Student: The target is the outer membrane lipoprotein carrier protein LolA from Bdellovibrionales: MIFSVIFWTMMGVAAPSDINIKNKKIAADILDVYSRAKFISAQIDKIDEKLTLGTRATGQGTIKYGTGRFFLSLSSDKKTELYFKDNKLTVVDYPDQDFDKNGVRKVIVSKSAPVFLQSLMDLFSNSKKFFREFSVVDTTHKDGVLTLQLKPKSKNLKSFKLVMNSKSRTIESVSFTDDVETQTTIIFKSVDLKKKISKSTFEYKIQKTDQVVTQ

The starting minibinder is: GDREDLLEALFNLIFFLLFFDFDFEDGTIDFVFRFIQRAENASPGQLRKIIKEFEEEYQALRRRRRR

Predicted complex (target, then binder):
Amino acid sequence: MIFSVIFWTMMGVAAPSDINIKNKKIAADILDVYSRAKFISAQIDKIDEKLTLGTRATGQGTIKYGTGRFFLSLSSDKKTELYFKDNKLTVVDYPDQDFDKNGVRKVIVSKSAPVFLQSLMDLFSNSKKFFREFSVVDTTHKDGVLTLQLKPKSKNLKSFKLVMNSKSRTIESVSFTDDVETQTTIIFKSVDLKKKISKSTFEYKIQKTDQVVTQ
Amino acid sequence: GDREDLLEALFNLIFFLLFFDFDFEDGTIDFVFRFIQRAENASPGQLRKIIKEFEEEYQALRRRRRR
């Protein structure tokens, strides 16, 4: 319980916990729009910030989602792709062709989804499960911007922040903070909830020239 | 089993690095590959050592890059 709870109670306004319950319900209603969609395609920016130094790095990419299937493409100086289907994760790291023209793709295959990937998929498909794994610590709702501060049950993350537009009923961003005070933010620049996504989008075909490791 | 739980812990650390941190030096992916390869047939005791070594090397790498 934080200092602001005492302040609001003494002033005769609703306790922050009551406001948080209301705002969580608004967030869940917005997430229901996403969970009803068969496919989700989004253009994104990824921003990595070192909070103590104020330094910042950016990349851009695409997320594509269908029930139990996930694709992520991220580009900056290098390209990385993530494919998830049938409980199999494939991460593909592309070589920098300008520097290493003989470079090969490096591919990691795993039989399980990492907890953070499962959490992102739950955000799109099962908000009740998402909120069982992430506790609402605090919320704000100001000028159509709804922000939820969340505490993960997972030890891999220190915090999770969900920013939504309550007027357009959309997710604006998600942010993660790790144990060295690095914050990673995914900004959803555009979202399509209707366009069909081909099955091949979620599959990576391993090539003979790939350097592959498997779990 | 104990082995499967330790493998999951290691891969959560690895995929957290790969998914949320793009600022890799050229050798970082090779570093990750070597740890995955070591883990492939490792016993639970070997996996605890591998996880400890990965955490130590990764934190040292992150500290140097964050300067």

Tutor: Every structure and change in binding here is a computational prediction, unconfirmed by measurement.

Student: How does L18V/E40D/R66Y look for binding? The starting design has no reliable pose, so the old residues have no assignable contacts.

Tutor: Poor; predicted binding deteriorates. The variant also lacks a dependable pose, so contacts cannot explain why. We keep the starting design.

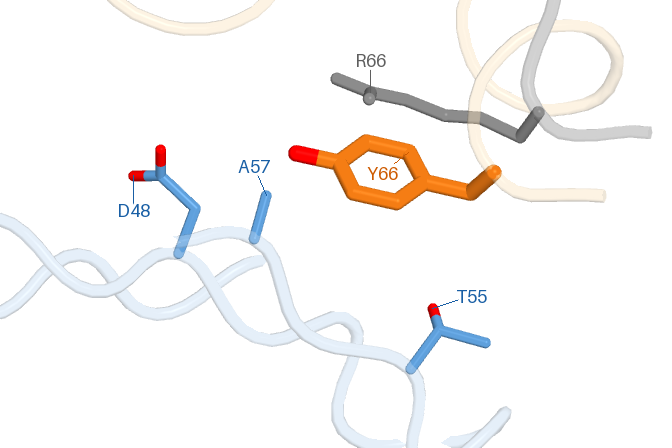
R66Y near target Asp48, Thr55 and Ala57, with the old binder overlaid on the new pose, the old side chain gray, the new orange and target residues blue. Only one of the repeated predictions is pictured each time, with dashes for its possible hydrogen bonds; only those that persist from model to model count as bonds in the text.

Student: Binder Asp23, in a loop, likewise has no known partners. Would D23P tighten or loosen the grip?

Tutor: Tighten it, the prediction says. A credible pose appears, with Pro23 against target Leu74 and Ser75. Proline removes a charge and restricts the backbone, which may hold the loop in a shape that fits. This becomes the working design.

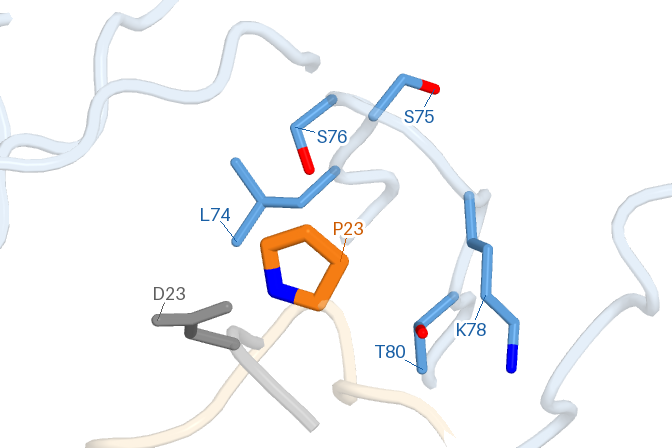
D23P near target Leu74, Ser75 and Ser76, with the old binder overlaid on the new pose.

Student: In the binder's first helix, Phe11 rests on target Leu89, Ser110, Pro114 and Gln215, while Leu13 and Leu18 graze target Asn156 and Ile108, respectively. Is F11I/L13Y/L18H a tighter or looser binder than the working design?

Tutor: Much looser, by prediction, with no trustworthy pose. Losing the ring at 11 may cost packing, but any of the mutations could be responsible.

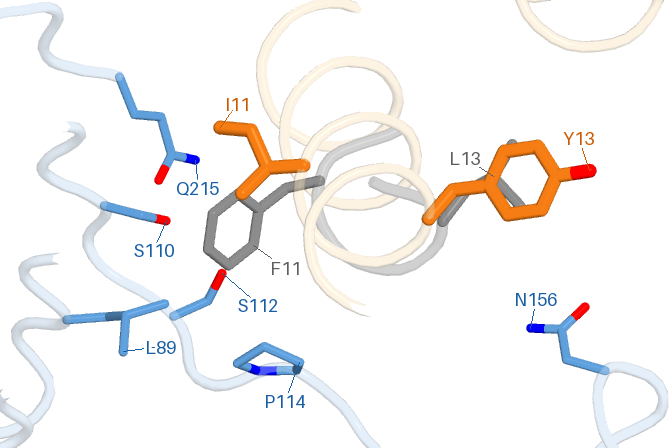
F11I/L13Y near target Leu89, Pro114 and Asn156.

Student: How does P23S/D30T/R66Q look? Binder Pro23 touches target Leu74 and Ser75, and binder Asp30 forms a salt bridge with target Lys106. Binder Arg66 meets target Lys50 and hydrogen-bonds to the backbone of target Val180.

Tutor: Very poor; computed binding falls sharply and the pose becomes uncertain. The variant gives up both the proline and a charge pair, and either might matter.

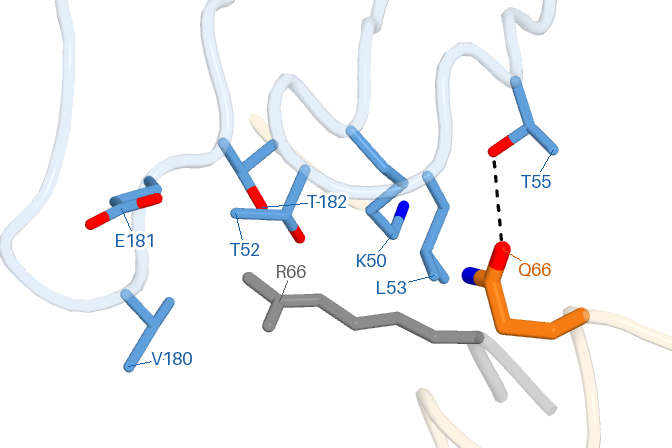
R66Q near target Lys50, Thr55 and Val180.

Student: Would L10V/I36S/R66S tighten or loosen the grip? Binder Leu10 has no steady partner, Ile36 in the second helix lies on target Ile108 and Val213, and binder Arg66 reaches target Lys50 and Val180.

Tutor: Loosen it greatly in the model, leaving no clear pose. Serine at 36 is probably too small and polar for that greasy patch, though its effect is not isolated.

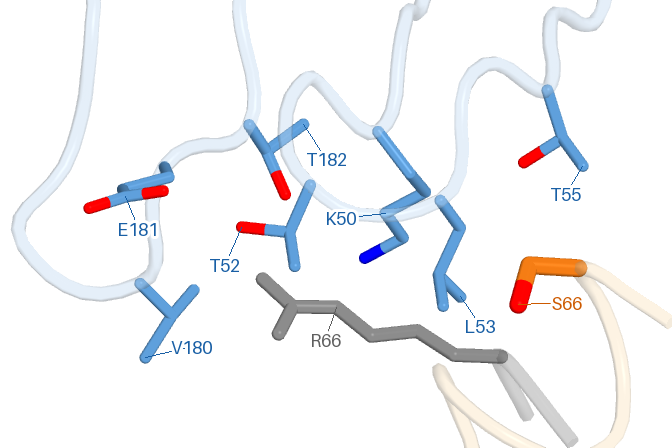
R66S near target Lys50, Thr55 and Val180.

Student: Is F22Y/D30Q/Q59F tighter or looser than the working design? The binder's loop residue Phe22 sits against target Leu72, Leu74, Thr80 and Glu81, with a backbone hydrogen bond to target Lys46. Binder Asp30 pairs with target Lys106, and binder Gln59 brushes target Asp179 and Val180.

Tutor: Far looser, as predicted, and the pose is unresolved. A hydroxyl near the leucines or the missing salt bridge could contribute.

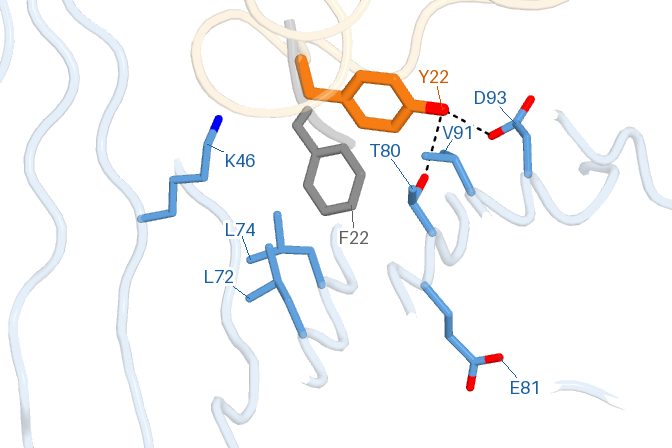
F22Y near target Lys46, Leu72, Leu74 and Thr80.

Student: How does F15S/F16T/F33V look? Binder Phe15 contacts target Leu82, Leu89, Pro114 and Leu117; binder Phe16 meets target Phe116, Asn156 and Leu157; and binder Phe33 covers target Lys106 through Ile108, Gln211 and Val213.

Tutor: Poor; expected binding declines, with no reliable pose. Smaller side chains, polar at 15 and 16, presumably leave these largely hydrophobic surfaces uncovered.

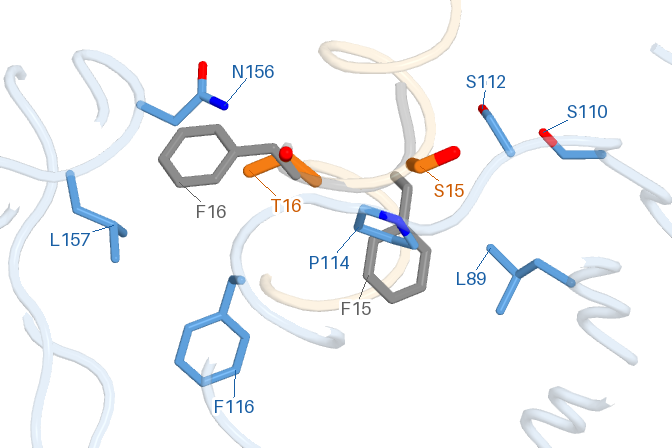
F15S/F16T near target Leu89, Pro114, Phe116 and Leu157.

Student: Would P23T alone tighten or loosen the grip, given binder Pro23's contact with target Leu74 and Ser75?

Tutor: Loosen it, according to the model, and the pose is no longer dependable. Neither aspartate nor threonine supports a clear pose here, suggesting that proline's ring or backbone constraint matters.

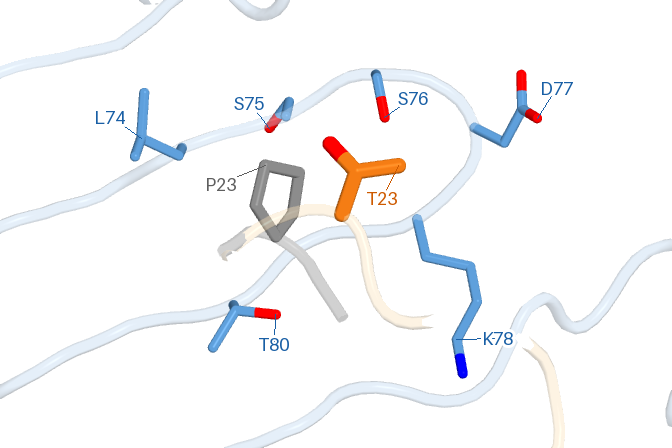
P23T near target Leu74, Ser75 and Ser76, with the variant overlaid on the earlier pose.

Student: Binder Glu25, in the same loop, only skims target Lys78. Is E25W tighter or looser than the working design?

Tutor: Much looser in the prediction, without a convincing pose. Such a faint contact does not explain this; perhaps the bulky ring disturbs the loop.

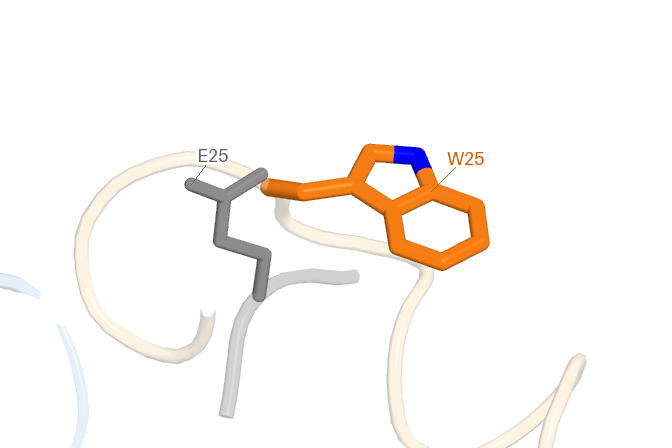
E25W, with no target residue close enough to be drawn.

Student: How does F24E/R63L/R66E look? Binder Phe24 lies on target Thr80, Val91 and Asp93, its backbone hydrogen-bonding to that threonine. Binder Arg63 grazes target Val180, which binder Arg66 contacts along with target Lys50.

Tutor: Very poor; modelled binding drops steeply and no firm pose remains. Glutamate at 24 would replace a ring with negative charge beside target Asp93, one plausible cause among several.

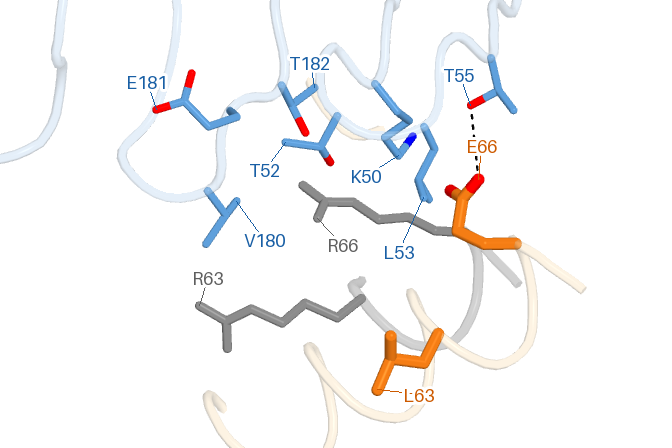
R63L/R66E near target Lys50, Thr55 and Val180.

Student: Would E25Q/I29M/Q37R tighten or loosen the grip? Binder Glu25 skims target Lys78. In the binder's second helix, Ile29 touches target Asp93, Lys106 and Ile108, and Gln37 brushes target Val213.

Tutor: Tighten it greatly, the calculation says. Binder Gln25 and Arg37 keep the same faint contacts, and Met29 retains target Lys106 and Ile108. Elsewhere, binder Phe20 gains packing on target Thr182 and a backbone hydrogen bond to target Lys46. Binder Arg62 gains a backbone bond to target Lys50, which binder Arg66 stops packing against. Flexible methionine may let the binder settle better, but no mutation can be credited alone. All three enter the working design.

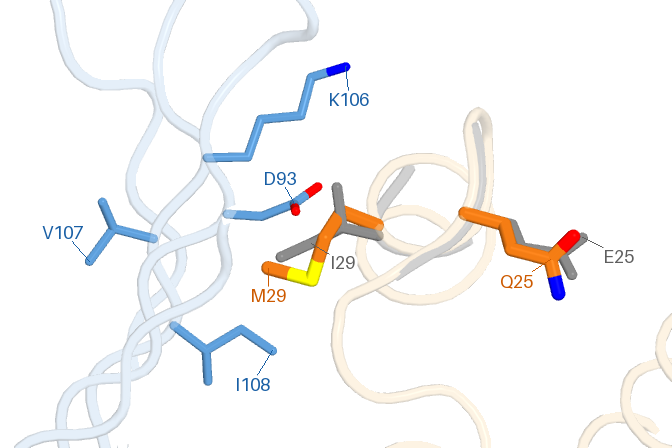
E25Q/I29M near target Asp93, Lys106 and Ile108.

Student: Is F16I/F19L/F20I tighter or looser than that design? In the first helix, binder Phe16 meets target Phe116, Asn156 and Leu157. Binder Phe19 touches target Leu72, Phe116, Leu120, Phe176 and Ile186, and binder Phe20 spans target Leu157, Phe176 through Asp178, Thr182 and Thr184.

Tutor: Looser, by prediction. Binder Ile16 keeps its partners, but Leu19 packs only on target Phe116 and Phe176, and Ile20 only on target Phe176 and Asp178. The binder's tail also loses backbone bonds to target Lys50 and Thr55. Shrinking these neighboring side chains together probably underfills the site.

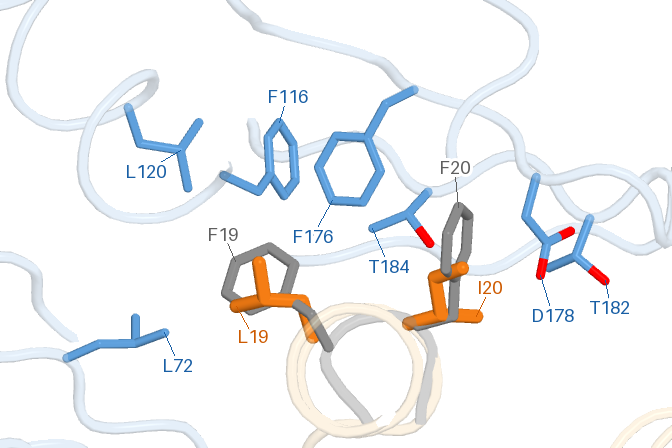
F19L/F20I near target Phe116, Phe176 and Asp178.

Student: How does E8N/F24N/I36L look? Binder Glu8 grazes target Gln215, binder Phe24 covers target Thr80, Val91 and Asp93, and binder Ile36 rests on target Ile108 and Val213.

Tutor: Very poor; predicted binding deteriorates badly. Binder Asn8 brushes target Ser112, and Leu36 adds target Gln215. Binder Asn24 loses the backbone bond to target Thr80 and merely skims that area. Binder Pro23 slips off target Leu74, and binder Arg62 approaches the like charge of target Lys50. Losing the ring at 24 may unseat the loop, though this is not tested alone.

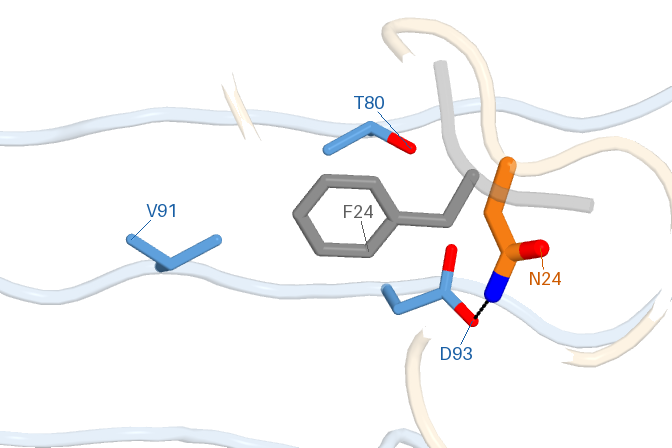
F24N near target Thr80, Val91 and Asp93.

Student: Would F19L/F22M/D26R tighten or loosen the grip? Binder Phe19 fills the patch around target Phe116 and Phe176, binder Phe22 meets target Leu72, Leu74, Thr80 and Glu81, and binder Asp26 forms a salt bridge with target Lys78.

Tutor: Tighten it, in the model. Binder Leu19 again packs only on the target phenylalanines, Met22 keeps its partners except target Glu81, and both retain backbone bonds to target Lys46. Binder Arg26 trades the salt bridge for packing on target Phe99. That new contact or methionine's adaptability may help. Leucine at 19 is evidently tolerated in this combination, and all three mutations join the working design.

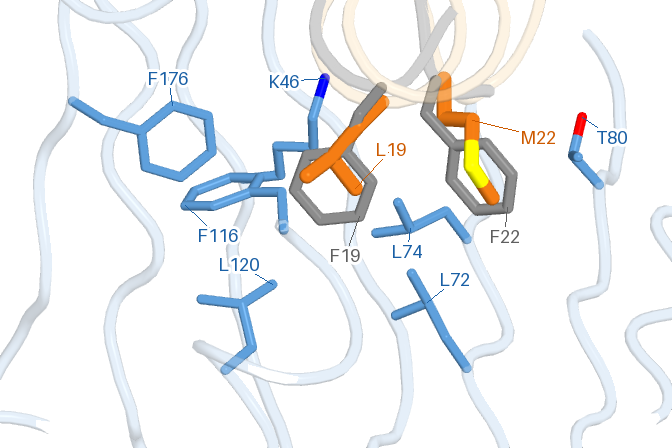
F19L/F22M near target Lys46, Leu72, Leu74, Phe116 and Phe176.

Student: Is F11Y/F16L/F20H tighter or looser than the working design? Binder Phe11 touches target Leu89, Ser110, Pro114 and Gln215; Phe16 lies by target Phe116, Asn156 and Leu157; and Phe20 covers the target patch around Phe176.

Tutor: Neither; predicted affinity is about the same. Binder Tyr11 loses target Leu89 and Pro114, while Leu16 keeps its partners. Binder His20 packs only on target Phe176 but hydrogen-bonds to target Thr184, and binder Pro23 gains a backbone bond to target Ser76. New polar contacts may offset lost packing. The working design stays.

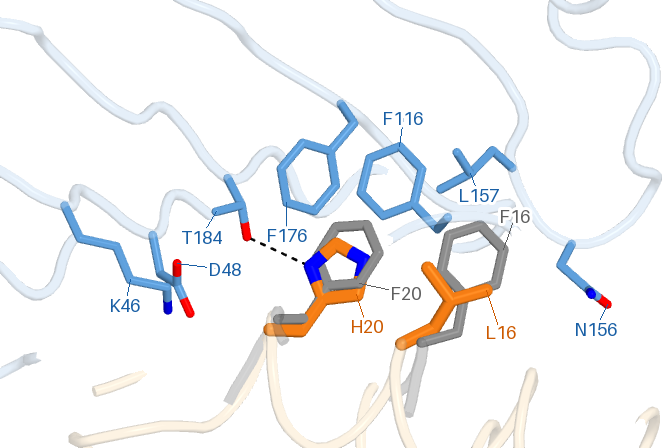
F16L/F20H near target Phe116, Leu157, Phe176 and Thr184.

Student: How does F20W/R26M/R63N look? Binder Phe20 sits on that Phe176 patch of the target, binder Arg26 rests on target Phe99, and binder Arg63 grazes target Lys50 and Val180.

Tutor: Very poor; computed binding falls sharply, leaving no credible pose. Tryptophan may be too large here, although losing the arginines could also matter.

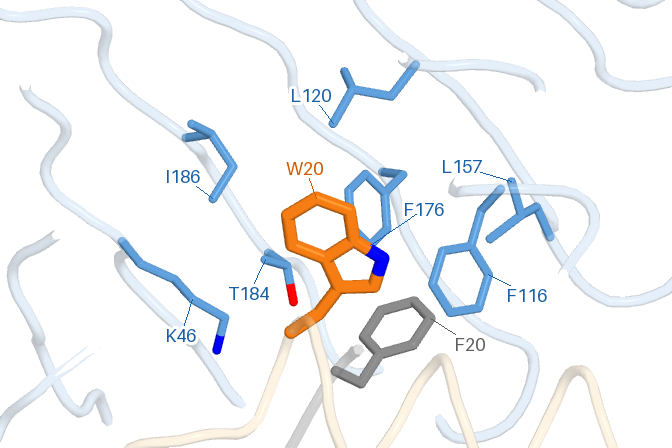
F20W near target Lys46, Leu157, Phe176 and Thr184.

Student: Which design is best overall?

Tutor: The one carrying F19L/F22M/D23P/E25Q/D26R/I29M/Q37R, which has a confident modelled interface and is predicted to bind far better than the start: GDREDLLEALFNLIFFLLLFDMPFQRGTMDFVFRFIRRAENASPGQLRKIIKEFEEEYQALRRRRRR

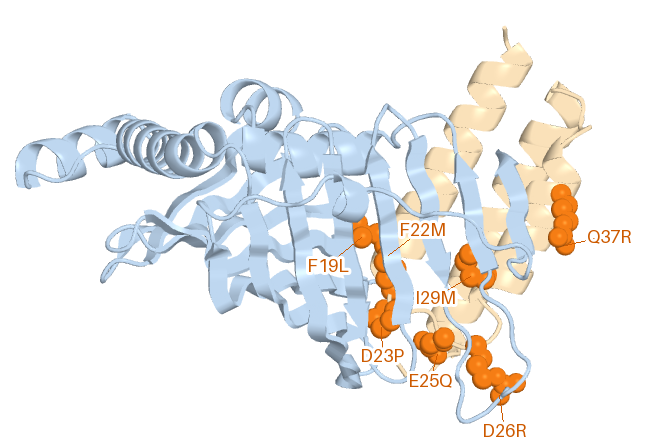
The final complex, with the target pale blue, the binder pale orange and side chains that differ from the start as orange spheres.

Student: What does this target want from a binder?

Tutor: The predictions favor broad hydrophobic coverage. On the binder's first helix, that means Phe11 and Phe15 against target Leu89 and Pro114, and Phe16, Leu19 and Phe20 across target Phe116, Leu157 and Phe176. Leucine at 16 and histidine at 20 appear tolerable in combination.

In the binder's loop, Pro23 has the clearest individual support. Beside it, the models favor Met22 against target Leu72 and Leu74, Phe24 over target Val91, and Arg26 on target Phe99. Backbones at binder positions 19, 20 and 22 hydrogen-bond to target Lys46.

On the binder's second helix, Met29, Phe33 and Ile36 gather around target Ile108, with Asp30 pairing with target Lys106. Farther along, binder Arg62 and Arg67 pair with target Asp178 and Asp77, respectively.

The predictions disfavor replacing Pro23 or putting tryptophan at 25. Less certainly, since these mutations come in groups, they argue against small polar residues at binder positions 15, 16, 24 and 36, tryptophan at 20, and removing the charge at 30.